The target was an MmcQ/YjbR family DNA-binding protein from Sphingomonadales: MRAWEDALGYAASLPDVVITSFYGRPAAKLAATGRAFLSQGREADSFCLHLDRVTIEVLKETDPATFHQTPHYEGWETVLVRYGSADPERVIAMIARAHGDAAARPKLRAKRPPRTPV

The starting binder was a 122-residue nanobody: QVQLQESGGGLVQAGGSLRLSCAASGNILSTYPMGWYRQAPGKEREFVAGINSAGRTLYADSVKGRFTISRDNAKNTVYLQMNSLKPEDTAVYYCAVTDDEALFEFGGNAYWGQGTQVTVSS

The site on the target combined an aromatic stretch from His72 to Trp76, strand residues including Ser39 and His50, and basic loops carrying Arg35 and Arg105, with Leu108 nearby. The nanobody's CDR2 lay against Gly75 and Trp76, while its CDR3 spread across the site. Residues are numbered sequentially along each chain, not by an antibody scheme.

All structures and binding outcomes here were predicted by computer, not measured. Each mutant was made from, and compared with, the best design so far, called the incumbent.

## Mutant 1: Y111L

Y111L, at the end of CDR3, left predicted binding about the same. Tyr111 had rested on the target's Leu108, Arg109 and Ala110 and hydrogen-bonded to that loop's backbone. Leucine kept the packing without the bonds, while the binder's Val2 gained backbone bonds to the same region. The tyrosine's bonds were apparently dispensable or compensated, and the starting design remained the incumbent.

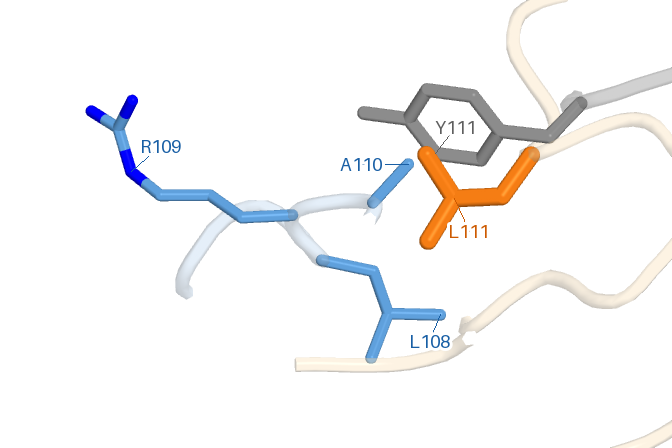
Y111L beside the target's Leu108, Arg109 and Ala110, with the old side chain gray, the new one orange and target residues blue. Here and below, any dashes link polar atoms that lie close in one sampled model; the discussion ignores those that don't recur across predictions.

## Mutant 2: D99E

The CDR3 replacement D99E was expected to reduce affinity. Asp99 had formed a salt bridge with the target's Arg35 and both packed against Leu108 and bonded to its backbone. The mutant could not be placed reliably on the target. Since glutamate preserves the charge but adds a methylene, the position of the carboxylate probably mattered.

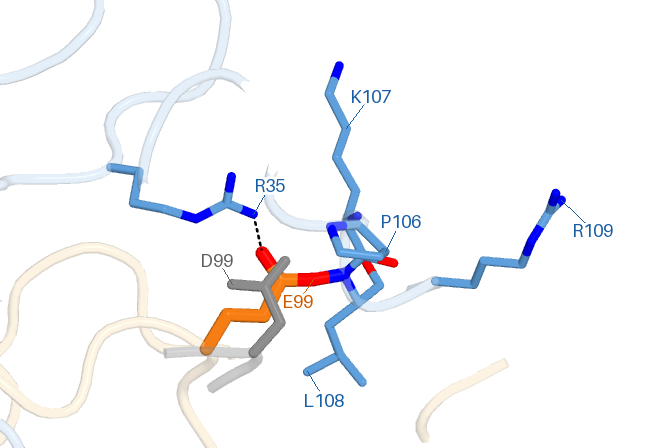
D99E with the target's Arg35 and Pro106 to Arg109.

## Mutant 3: S53N

Predicted affinity was essentially unchanged by S53N in CDR2. Serine and asparagine alike only grazed the target's Arg53, so the exchange of small polar groups had little to act on. Some CDR3 contacts shifted without evident benefit, and the serine stayed.

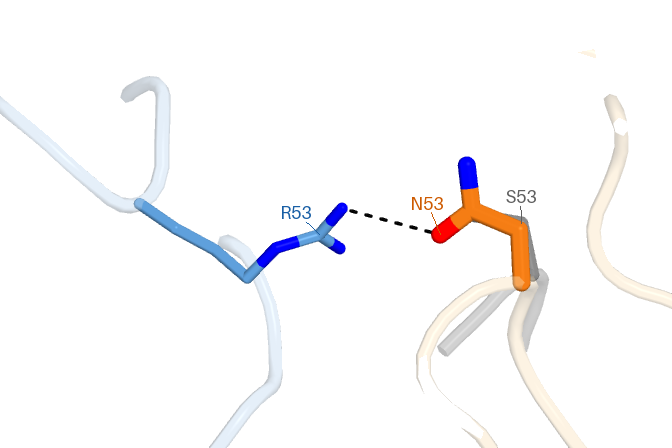
S53N near the target's Arg53.

## Mutant 4: A102I

A102I, in CDR3, made no appreciable difference to predicted binding. Ala102 had lain against the target's His50, and isoleucine kept that contact while also reaching Ala36. There seemed to be room for a branched hydrocarbon but no reward for it, so the replacement was not retained.

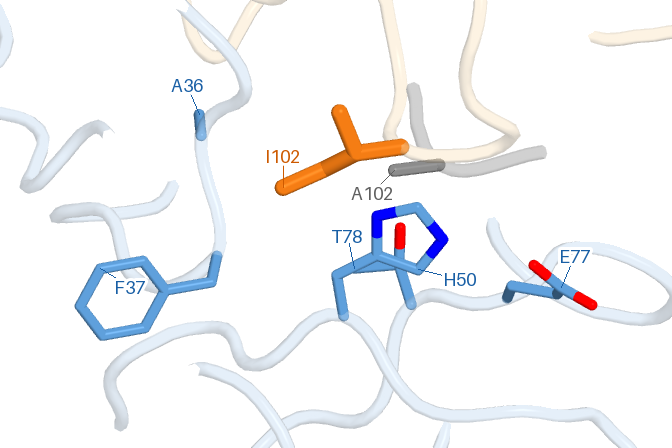
A102I among the target's Ala36, Phe37, His50, Glu77 and Thr78.

## Mutant 5: Y32W and F106Y

With Y32W in CDR1 and F106Y in CDR3, predicted binding stayed level with the incumbent's. Trp32 kept the tyrosine's contact with the target's Leu108 and added Lys107. Tyr106 still met the target's Ser39 but touched Arg25 in place of Gly41. Both positions remained aromatic, which may explain the tolerance, although opposing effects could have cancelled. Neither replacement was kept.

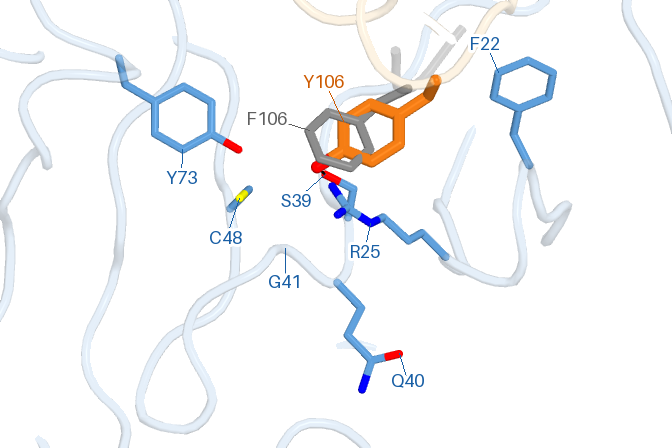
F106Y with nearby target residues, including Arg25, Ser39 and Gly41.

## Mutant 6: D99P

Predicted binding was weaker with D99P, and no dependable model of the complex emerged. Proline has no carboxylate to pair with the target's Arg35, and its ring restricts the backbone. Together with D99E, this suggested that the position needed the short acidic side chain of aspartate.

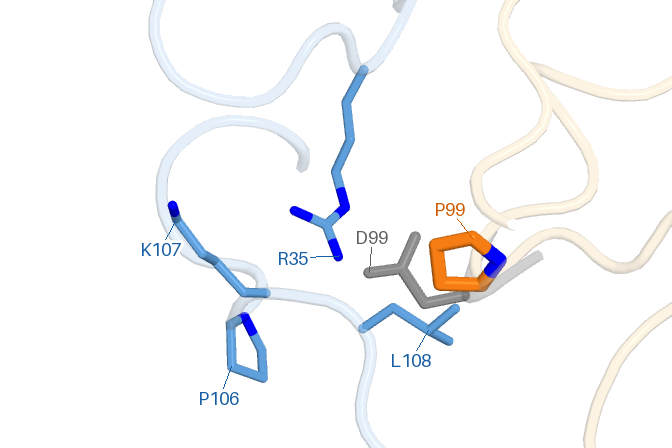
D99P with the target's Arg35, Pro106, Lys107 and Leu108.

## Mutant 7: N52M

N52M, in CDR2, was expected to reduce affinity sharply. Asn52 had hydrogen-bonded to the backbone of the target's Gly75 while lying against Trp76. The mutant's placement was too uncertain to interpret, but methionine is longer and lacks the amide. Loss of a compact polar group at close range was a plausible cause.

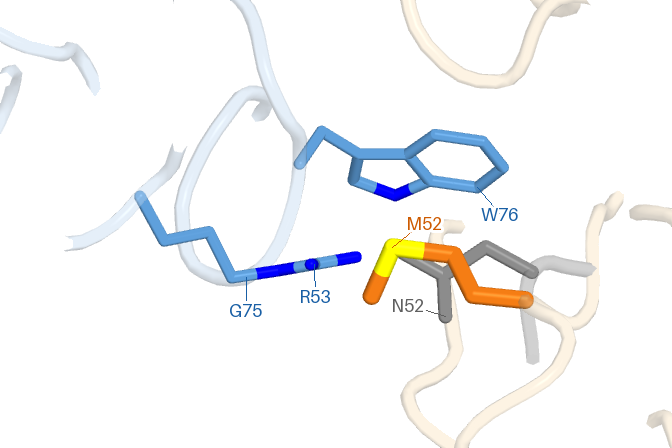
N52M beside the target's Arg53, Gly75 and Trp76.

## Mutant 8: T57M and Y111E

Combining T57M in CDR2 with Y111E had little effect on predicted affinity. Either residue at position 57 merely brushed the target's Trp76. Glu111 kept contact with the target's Leu108 but gave up the tyrosine's other packing and its hydrogen bonds, while the binder's Asp99 gained a salt bridge to the target's Arg105. An acid brought no evident net gain beside this basic loop, and the incumbent stood.

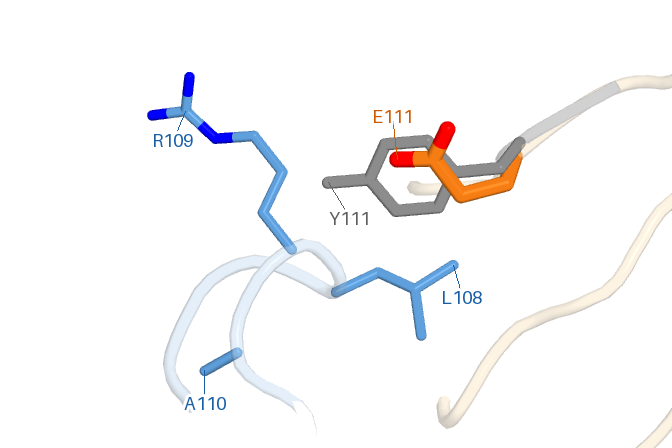
Y111E against the target's Leu108, Arg109 and Ala110.

## Mutant 9: V97L

The mutant carrying V97L, at the base of CDR3, was predicted to bind about as well as the incumbent. Valine had packed against the target's Leu108, whereas leucine, though larger, hardly reached it. That hydrophobic contact appeared to contribute little, and the valine was retained.

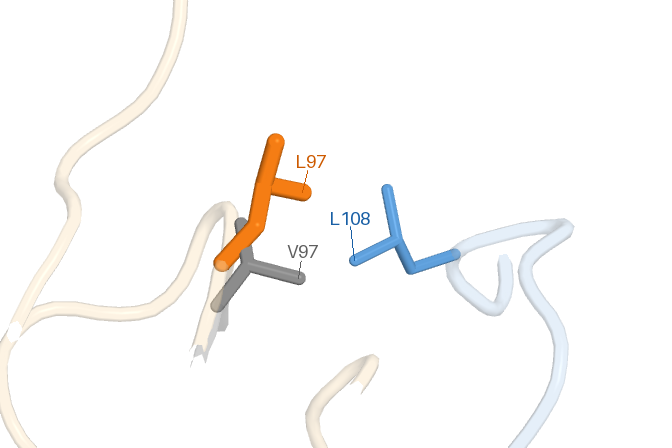
V97L near the target's Leu108.

## Mutant 10: N52H

N52H gave weaker predicted binding, with no trustworthy arrangement of the two proteins. Histidine can form hydrogen bonds, but its ring is bulkier than the asparagine amide and presents its donor differently. Read alongside N52M, the result implied that the fit against the target's Gly75 and Trp76 depended on size and geometry as well as polarity.

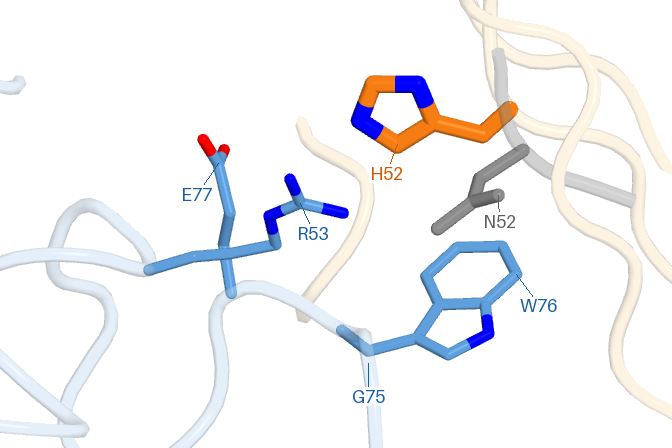
N52H with the target's Arg53, Gly75, Trp76 and Glu77.

## Mutant 11: Y111S

Y111S was expected neither to enhance nor to reduce affinity appreciably. Serine lost the tyrosine's packing and hydrogen bonds, leaving only a glancing contact with the target's Leu108. With hydrophobic, acidic and small polar residues all tolerated, position 111 seemed peripheral despite its extensive starting contacts. The incumbent was unchanged.

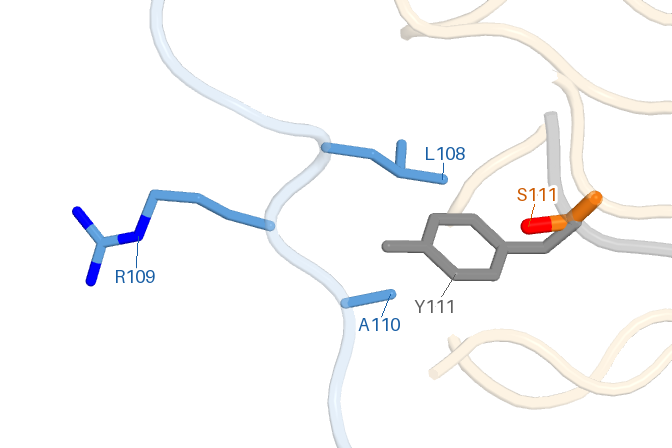
Y111S near the target's Leu108, Arg109 and Ala110.

## Mutant 12: L103A

L103A, in CDR3, was expected to enhance affinity. Leu103 had packed against the target's Tyr73 and Trp76, whereas alanine only skimmed Phe22. The binder's Glu101 gained contact with Trp76 and altered its bonding to Glu77, but similar shifts had occurred in neutral mutants, so these contacts did not explain the gain. Removing bulk may have let the loop settle differently. This mutant became the incumbent.

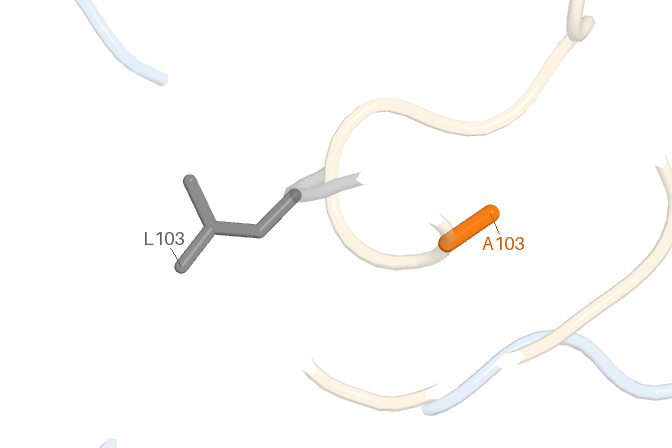
L103A, with the old binder laid onto the new pose and no target residue close enough to be drawn.

## Mutant 13: E105D

Against the new incumbent, the CDR3 replacement E105D weakened predicted binding. Glu105 had formed a salt bridge with the target's Arg42 and had packed against and hydrogen-bonded to His72 and Tyr73. Aspartate kept the bridge and the bond to Tyr73 but lost the packing and the bond to His72. Backbone-mediated bonds to the target's Tyr23 and Leu108 also disappeared elsewhere. The shorter acid probably lacked the necessary reach, and glutamate stayed.

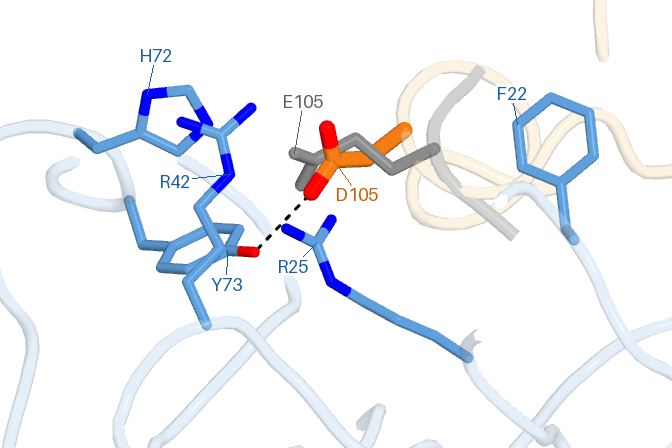
E105D among the target's Phe22, Arg25, Arg42, His72 and Tyr73.

## Mutant 14: G107P

Predicted binding was much weaker after G107P in CDR3. Gly107 had made only marginal contact with the target's Phe22, Lys29 and Gly34, yet the mutant yielded no credible bound structure. Glycine permits backbone angles that proline forbids, so the likelier cause was a distorted loop rather than a lost contact.

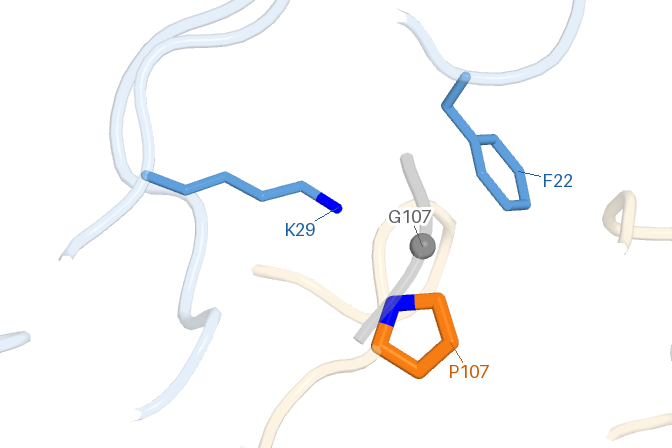
G107P near the target's Phe22 and Lys29.

## Mutant 15: D99Y and F106D

Together, D99Y and F106D were expected to reduce affinity greatly, and the binding mode could not be established. Tyrosine removed the charge that had paired with the target's Arg35. Aspartate put a charge where Phe106 had covered the target's Ser39, Cys48 and His50, and burying a carboxylate is generally costly. Position 99 had already proved sensitive, so the effect of F106D itself remained unknown.

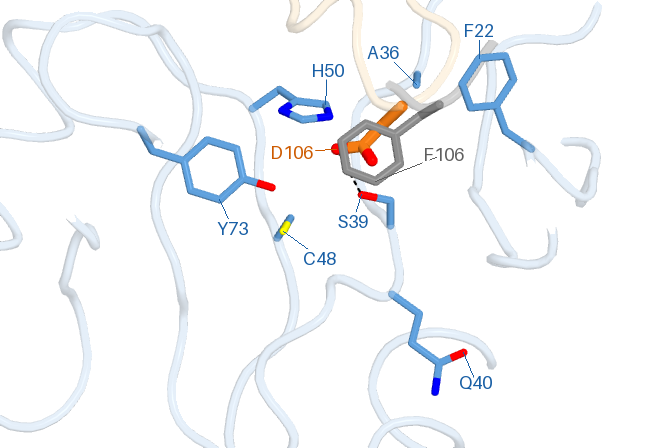
F106D with surrounding target residues, including Ser39, Cys48 and His50.

## Mutant 16: E101G and F106I

The CDR3 pair E101G and F106I made predicted binding much stronger. Glu101 had formed a salt bridge with the target's Arg53 and contacted Trp76, but it also sat close to the like charge of Glu77. Glycine gave up the bridge, removed that repulsion and bonded to Glu77 through its own backbone. Ile106 packed against the target's Cys48 and Thr78, and its backbone bonded to His50, where that of Phe106 had bonded to Lys29.

Elsewhere, the binder's Asp100 gained a hydrogen bond to His50 and its Pro33 met Trp76, while Glu105 lost its bridge to Arg42. Relief of repulsion and a better-fitting hydrophobic side chain may both have helped, but neither replacement was tested alone. Both were carried forward.

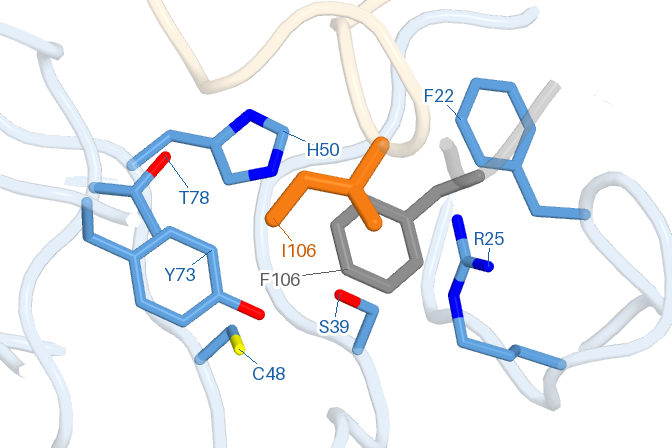
F106I with surrounding target residues, including Cys48, His50 and Thr78.

## The final design

The best design carried E101G, L103A and F106I: QVQLQESGGGLVQAGGSLRLSCAASGNILSTYPMGWYRQAPGKEREFVAGINSAGRTLYADSVKGRFTISRDNAKNTVYLQMNSLKPEDTAVYYCAVTDDGAAFEIGGNAYWGQGTQVTVSS

Its predicted binding was much stronger than that of the starting nanobody, although the modelled interface was only moderately certain. In this complex, the binder's Ala103 lay against the target's Tyr73 and Trp76, and its backbone bonded to Thr78.

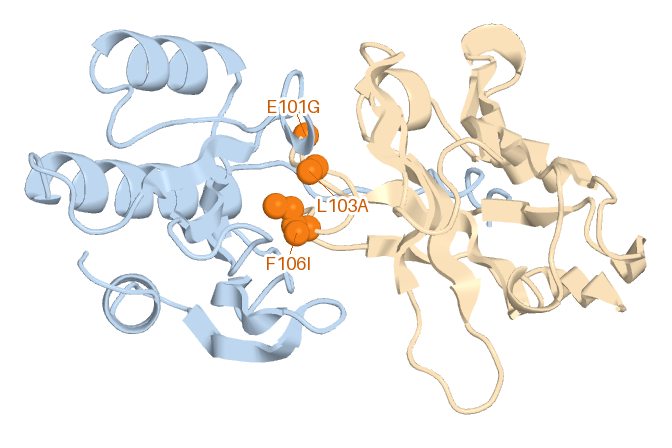
The whole final complex, with the target pale blue, the binder pale orange and side chains that differ from the start as orange spheres.

The predictions favored a binder with a compact amide at position 52, against the target's Gly75 and Trp76, and a short acid at 99, paired with Arg35. At binder position 105 they preferred the longer glutamate, which reached the target's His72. Within CDR3 they favored a small side chain at 103, retention of glycine at 107 and, as a pair, glycine at 101 beside the target's Glu77 with isoleucine at 106 over Cys48 and Thr78.

The replacements tried at binder positions 32, 53, 57, 97, 102 and 111 offered no evident predicted gain. The models argued against larger residues at 52, proline at 99 or 107, and any change in the length of the acids at 99 and 105. They also hinted that an acid next to the target's Glu77 was best avoided.